Scientist: This site on an HNH domain-containing protein from Salinivirgaceae mixes greasy side chains with histidines, charges and exposed backbone. How can an antibody Fv cover the greasy parts without stranding the polar ones?

The target: MNNFKCPKCDAYLNICDQIVLAAENEIGQHGLILLHQELGNYTVDFHEKFNVTQGEKLKLYCPACHKNLTSHKTDELAHIVMEDEDGTPFEIHFSKTKGEEATYKIEGKSVEYYGISHPKYLNFFNLSAIK

The starting Fv: VH: QVQLQQSGAELVKPGASVKLSCKASGYDFTDTYMYWVKQRPGQGLEWIGEINPENDKTNFNEKFKSKATLTVDKSSSTAYMQLSSLTSEDSAVYYCTRGFFFSYWGQGTLVTVSA VL: DIQMTQSPASLSVSVGETVTITCRASENILLAVAWYQQKQGKSPQLLVYAAQKLRDGVPSRFSGSGSGTQYSLKINSLQSEDFGSYYCQHFLYTSATFGGGTKLEIK

Folding the sequences together gives this model.
Amino acid sequence: MNNFKCPKCDAYLNICDQIVLAAENEIGQHGLILLHQELGNYTVDFHEKFNVTQGEKLKLYCPACHKNLTSHKTDELAHIVMEDEDGTPFEIHFSKTKGEEATYKIEGKSVEYYGISHPKYLNFFNLSAIK
Amino acid sequence: QVQLQQSGAELVKPGASVKLSCKASGYDFTDTYMYWVKQRPGQGLEWIGEINPENDKTNFNEKFKSKATLTVDKSSSTAYMQLSSLTSEDSAVYYCTRGFFFSYWGQGTLVTVSA
Amino acid sequence: DIQMTQSPASLSVSVGETVTITCRASENILLAVAWYQQKQGKSPQLLVYAAQKLRDGVPSRFSGSGSGTQYSLKINSLQSEDFGSYYCQHFLYTSATFGGGTKLEIK
């Protein structure tokens, strides 16, 4: 089982088989979102009254320290840390936009990518050609 | 270390206004919202509202929307709450707090409204 | 608005006992719950966030649980410093509603 952490405070983001993040939508509502921990699985849970429309870019934060999780690579992506079962850390960058399925797993110069929209942000990463 | 230092106790007359302050230190003031909470003597906690220091956007509990005004001064890392048209119902301790789950709290400011 | 119903309103218990405090939301709040301790004359302090995550520095005798509409705070092997008031709170949308509180007193 992989663990997910805030890149600033190292708090674990795992709750059962999901990743918990704090979010703000474009109209200023706050909520929690629960992401599936499996990379490439874009199932997400949130409260129905936390109004998120297709194509809306969310602000995403660590629920523990409230760090803005926007990636340094581009403001279209969020950044968290994944640890595999051996404790090896990976950078995980993923789209903050609802309906945009793009995820990048990075270890050094190696990049794995997931989701149908993954070509959109490849230019922000120093790639090794591994699929 | 994260600290929220609130202004001192206030004794005010009905109908007046008061402006409370909350000075933040130990973190980037614009990274998170500032929240305000009311506690009447011997009572529970009541959320008043929030302000995003980055863009000054506010959101209020409807009960307090006409009572409270929230502002920030980024240069001094200080949040303010003004309470207007004070009545005895406004006598309470007021807290500032920060973080999505209110992880740090100020020490509270006692406001007493007395004729 | 989402209502938070907290019970019991008060408890009189002895050091070493196990205590459970519950909070029921009027609708599903998807783990958006925190628990606070407030000692007399002091500010509230965060104990648990996201229903079950323990804040750094909080003793492991505290635990949070629940899902959907029902959430609990459990204190195992109560210590003398644990007496005070406890509050739950939800954090959805543009409001945050506290439960009515639980006063935990020494028997």

Colleague: Both the structures and the outcomes I describe are model predictions, untested by experiment. Numbering runs sequentially along each chain. Antibody residues carry VH or VL; all others are the target's. Each variant is built on, and compared with, the best design so far, called the reference.

Scientist: Should I expect VH Tyr35→Pro/VL Ile29→Leu/VL Tyr49→Gln to leave binding intact, or change it?

Colleague: Change it for the worse, in the prediction. The framework ring of VL Tyr49 rests against Pro63 and Ala64, whereas glutamine only grazes Ala64. The other swaps remove marginal contacts, though proline could also disturb its strand.

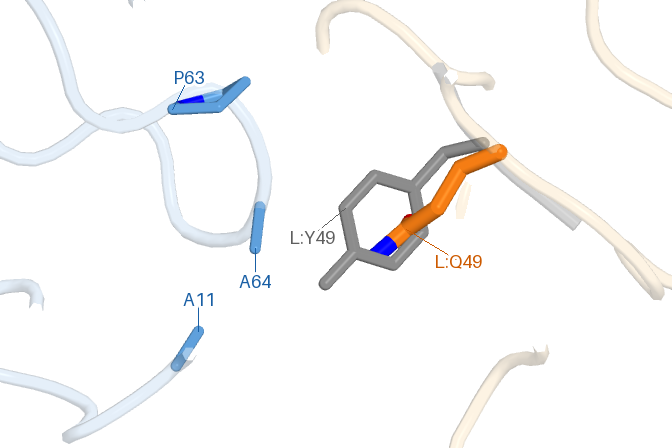
VL Tyr49→Gln beside target Ala11, Pro63 and Ala64, with the old side chain gray, the new one orange and target residues blue. In every panel, a dashed line is a polar contact in that particular model; the text counts only contacts that most of the models share.

Scientist: Would VH Arg98→Trp/VH Gly99→Leu/VL Ala32→Val likely compromise the hold?

Colleague: Yes, the predicted hold weakens. VH Leu99 reaches His66 and VL Val32 still meets Leu32, but tryptophan drops the hydrogen bond from VH Arg98 to the Cys65 backbone. VH Phe100 also loses its backbone bond to His66. Added bulk may unsettle CDR-H3.

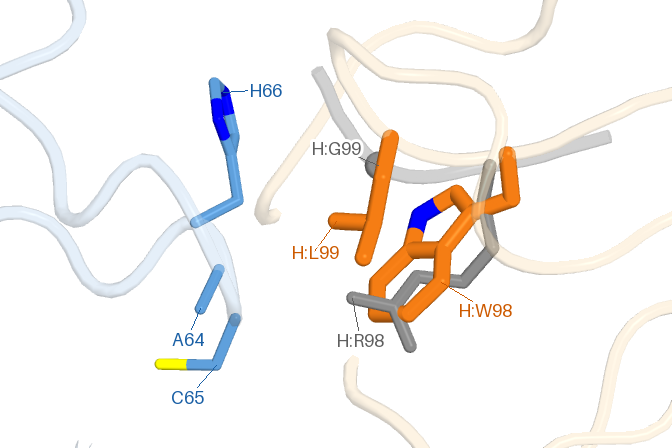
VH Gly99→Leu and VH Arg98→Trp beside target Ala64, Cys65 and His66.

Scientist: Should I prioritize VL Leu92→Val/VL Thr94→Asp/VL Ala96→Thr?

Colleague: Yes, predicted binding rises, and this becomes the reference. The contacts don't explain why: in CDR-L3, VL Val92 still meets His47, VL Asp94 still meets Gln29, and VL position 96 stays off the target.

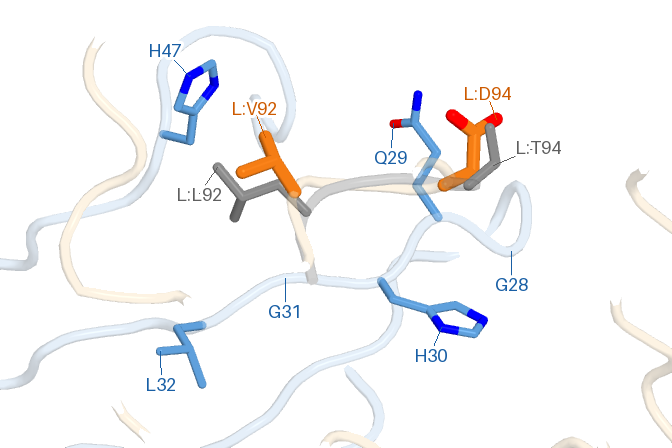
VL Leu92→Val and VL Thr94→Asp near target Gln29, His30 and His47.

Scientist: Would you expect VH Phe101→Ala/VL Tyr49→Trp/VL Tyr93→Gln to help engagement?

Colleague: No, it should hinder it greatly. Alanine cannot cover Leu32 and Pro63 as VH Phe101 does. VL Gln93 keeps the backbone bond to His30 but gives up tyrosine's contact with Gln29 and Phe50. VL Trp49 additionally reaches Val20, apparently too little compensation.

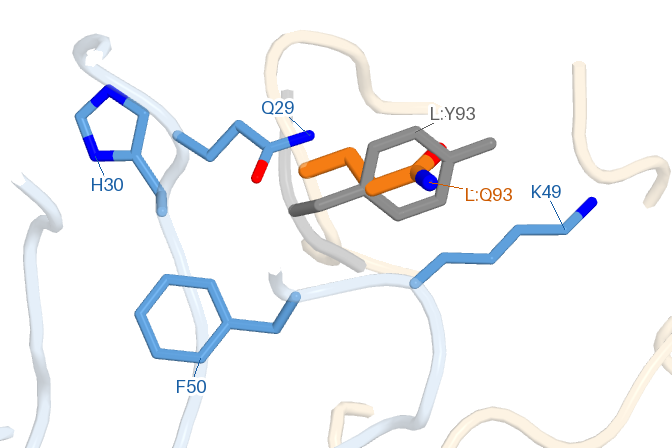
VL Tyr93→Gln beside target Gln29, His30, Lys49 and Phe50.

Scientist: Rate VH Tyr33→Pro/VL Ala32→Gly/VL Lys53→Leu: helps, hurts, or neutral?

Colleague: Helps, by prediction, so all three carry forward. In CDR-L2, VL Leu53 trades lysine's backbone hydrogen bonds for nonpolar contact across Tyr12, Leu13 and Ile15, while VL Tyr49 gains a bond to the Tyr12 backbone. That may outweigh VH Pro33 losing tyrosine's bond to Glu24 and VL Gly32 easing off Leu32.

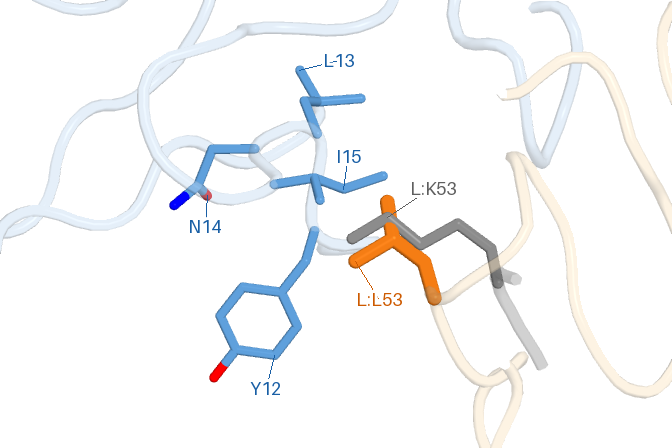
VL Lys53→Leu beside target Tyr12, Leu13, Asn14 and Ile15.

Scientist: I need a binder at least as good as the reference. Does VH Phe101→Tyr/VL Glu27→Asn/VL Leu53→Thr clear that bar?

Colleague: No, it is predicted to fall far short. VH Tyr101 keeps Pro63 but loses Leu32, perhaps because its hydroxyl suits that greasy spot poorly. Threonine only skims the patch VL Leu53 covers, and VL Asn27 loses glutamate's hydrogen bond to His47.

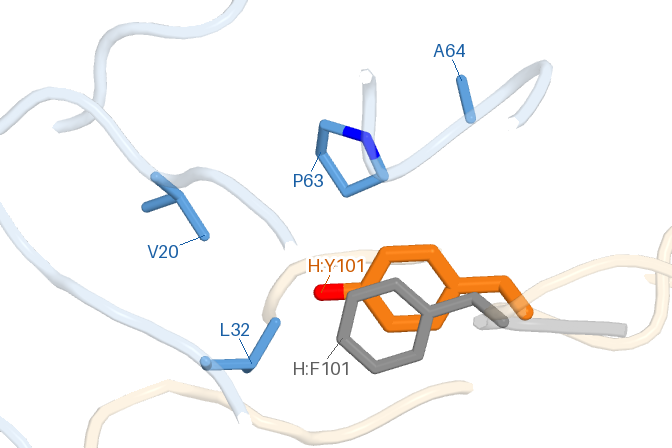
VH Phe101→Tyr beside target Val20, Leu32, Pro63 and Ala64.

Scientist: Would VH Lys57→Tyr/VH Ser103→Asp/VL Phe91→Asn leave binding intact, or change it?

Colleague: It improves the computed binding, giving a new reference. In CDR-H2, lysine's bond to the Ile27 backbone gives way to a tyrosine lying along Gly28 and Gln29 and hydrogen-bonding to Gln29. That plausibly contributes, as may new contacts from VH Asp31 to Tyr61 and Asn68. VH Asp103 loses serine's bond to the Ala64 backbone, and VL position 91 remains peripheral.

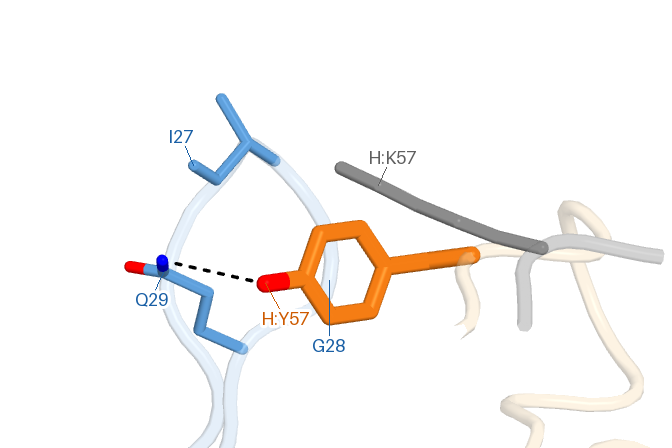
VH Lys57→Tyr beside target Ile27, Gly28 and Gln29.

Scientist: Is VH Arg98→Phe/VL Glu27→Ile/VL Leu30→Asn likely to compromise the hold?

Colleague: Yes, severely, in the model. VH Phe98 meets His66, but neither it nor VL Ile27 has a side chain that can replace the hydrogen bonds to Cys65 and His47. Meanwhile, polar asparagine only brushes Phe46 and His47, where VL Leu30 nestles. The chemistry looks mismatched in both directions.

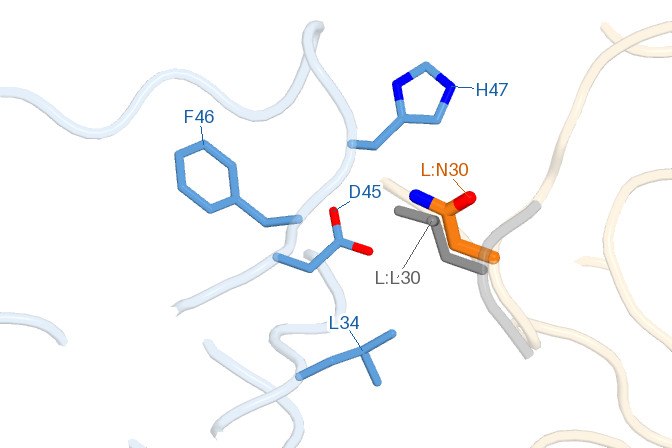
VL Leu30→Asn beside target Leu34, Asp45, Phe46 and His47.

Scientist: Does VH Asp31→Asn/VH Glu50→Asp/VL Leu31→Ser deserve priority?

Colleague: Not particularly; predicted binding is about unchanged, and the reference stays. VH Asn31 exchanges bonds to Tyr61 and Asn68 for a backbone bond to His66. VH Asp50 loses a faint touch on His30, and VL Ser31 loosens from Ile15. These contacts seem negotiable.

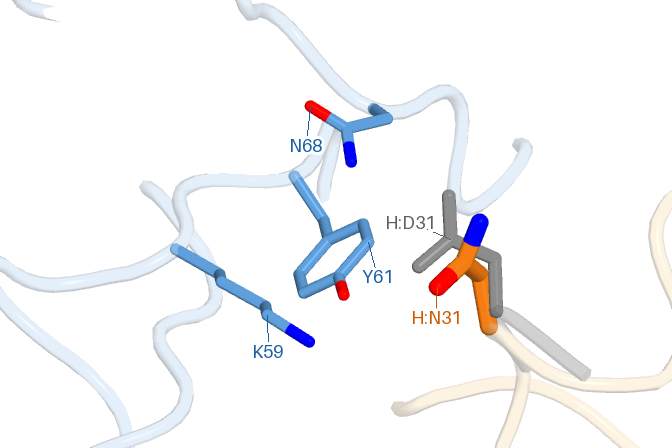
VH Asp31→Asn beside target Lys59, Tyr61 and Asn68.

Scientist: Would you expect VH Asn55→Thr/VH Tyr57→Arg/VL Gln52→Arg to help engagement?

Colleague: No, modelled engagement seems about the same, so none is kept. Hydrogen bonds to the Ile27 backbone and Gln29 disappear, but VH Arg57 still lies along Gly28 and Gln29, and VL Arg52 still meets Ile15. Covering that surface may matter more than those bonds.

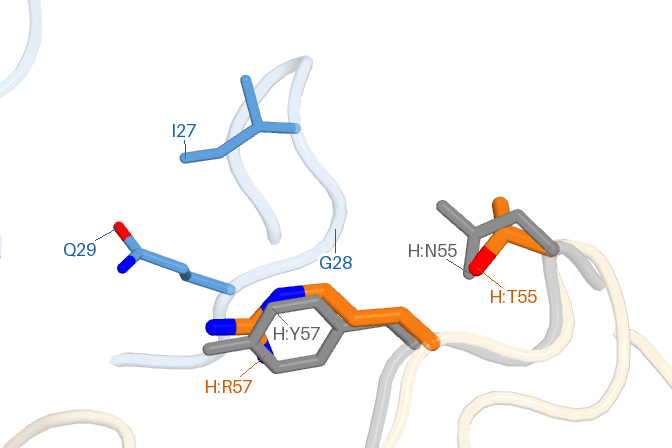
VH Tyr57→Arg and VH Asn55→Thr beside target Ile27, Gly28 and Gln29.

Scientist: How would you rate VH Pro33→Leu/VH Asn55→Thr/VH Phe100→Tyr?

Colleague: It hurts predicted binding badly. VH Tyr100 still covers Ala22, His30, Gly31 and Leu32 but loses the backbone bond to His66. VH Leu33 also leaves His66, and the VH Arg98 bond to Cys65 goes. VH Thr55 appeared in the preceding neutral variant, so suspicion falls on the other swaps.

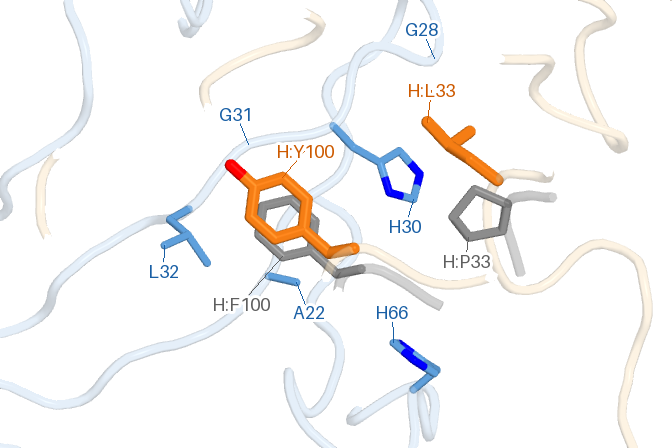
VH Phe100→Tyr and VH Pro33→Leu near target Ala22, His30, Leu32 and His66.

Scientist: Does VH Asn55→Ser/VL Leu53→Val/VL Tyr93→Ser at least match the reference?

Colleague: No, the prediction falls short. VL Ser93 gains hydrogen bonds to Gln29 and the Lys49 and Phe50 backbone, but loses tyrosine's contact with His47. VL Val53 retains only Ile15, and VH Ser55 drops the Ile27 bond. The new polar links apparently cannot offset those losses.

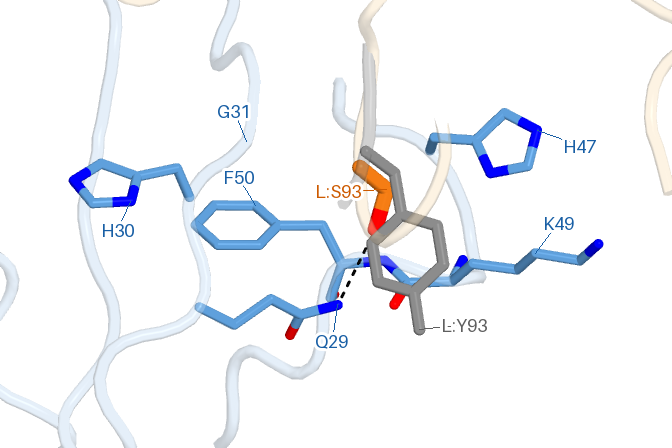
VL Tyr93→Ser near target Gln29, His47, Lys49 and Phe50.

Scientist: Should I expect VL Tyr49→Lys/VL Ala50→Val/VL Leu53→Ser to change binding?

Colleague: Yes, much for the worse, as computed. VL Val50 adds Ile15 to its Val20 contact, but VL Lys49 loses Pro63 and the Tyr12 backbone bond, and VL Ser53 hardly reaches Ile15. Both polar replacements probably leave greasy surface uncovered.

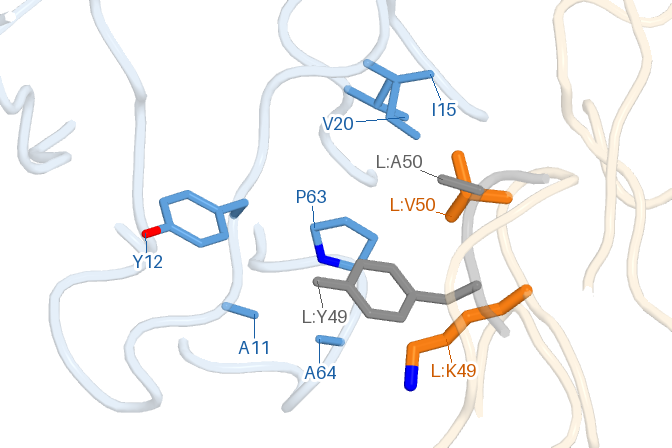
VL Tyr49→Lys and VL Ala50→Val near target Tyr12, Ile15, Val20 and Pro63.

Scientist: Would VH Tyr57→Trp/VH Arg98→Thr/VL Tyr49→Ser compromise the hold?

Colleague: Yes, the expected hold is far weaker. VH Trp57 leaves Gly28 and Gln29 and merely grazes Ile27. VH Thr98 and VL Ser49 lose steady contact altogether, presumably too short to reach Cys65 and Pro63.

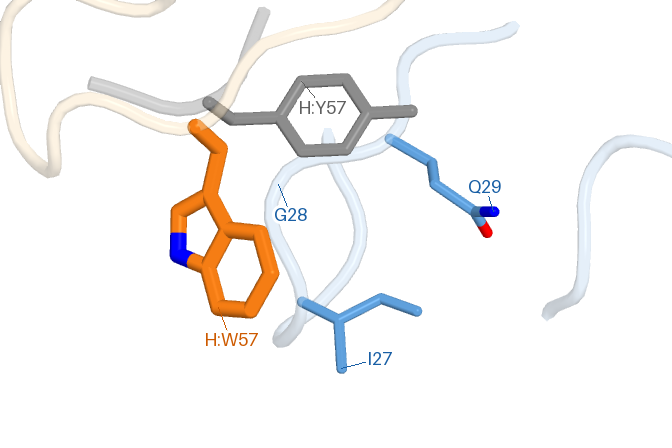
VH Tyr57→Trp beside target Ile27, Gly28 and Gln29.

Scientist: Should I prioritize VH Asn52→Asp/VH Tyr57→Phe/VL Gln52→Ile?

Colleague: No, predicted binding falls. VH Asn52 donates hydrogen bonds to Glu24 and the Gly28 backbone; aspartate instead puts negative charge beside Glu24, probably causing repulsion. VH Phe57 lacks the hydroxyl and slips off Gln29, while VL Ile52 keeps the Ile15 contact.

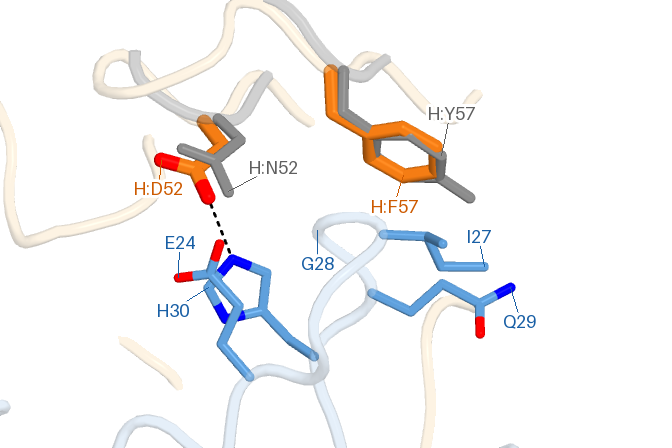
VH Asn52→Asp and VH Tyr57→Phe near target Glu24, Gly28 and Gln29.

Scientist: Which design comes out best overall?

Colleague: The reference established by VH Lys57→Tyr/VH Ser103→Asp/VL Phe91→Asn, which also carries VH Pro33 and VL Gly32, Leu53, Val92, Asp94 and Thr96. It is predicted to bind far better than the start, with a confidently modelled interface.

Its sequence: VH: QVQLQQSGAELVKPGASVKLSCKASGYDFTDTPMYWVKQRPGQGLEWIGEINPENDYTNFNEKFKSKATLTVDKSSSTAYMQLSSLTSEDSAVYYCTRGFFFDYWGQGTLVTVSA VL: DIQMTQSPASLSVSVGETVTITCRASENILLGVAWYQQKQGKSPQLLVYAAQLLRDGVPSRFSGSGSGTQYSLKINSLQSEDFGSYYCQHNVYDSTTFGGGTKLEIK

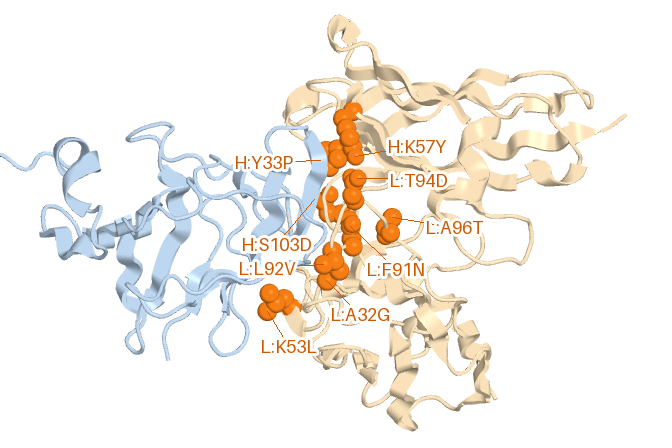
The final complex, with the target pale blue, the binder pale orange and side chains that differ from the start as orange spheres.

Scientist: So what does this target want?

Colleague: Since swaps came in groups, individual preferences are inferred. The predictions favor phenylalanines at VH 100 and 101 over Leu32 and its surroundings, VL Tyr49 against Pro63, and VL Tyr93 against His47, Lys49 and Phe50. They favor leucine at VL 53 for the Tyr12–Ile15 loop and at VL 30 for Phe46, with tyrosine or arginine at VH 57 along Gly28 and Gln29.

For polar contacts, they favor VH Arg98 at the Cys65 backbone, VH Asn52 at Glu24 and VL Glu27 at His47. VH 31 and 55 and VL 31 and 52 look more tolerant. They argue against shrinking the nonpolar anchors, adding hydroxyls to those phenylalanines, replacing hydrogen-bonding side chains with mere bulk, and bringing more negative charge near Glu24.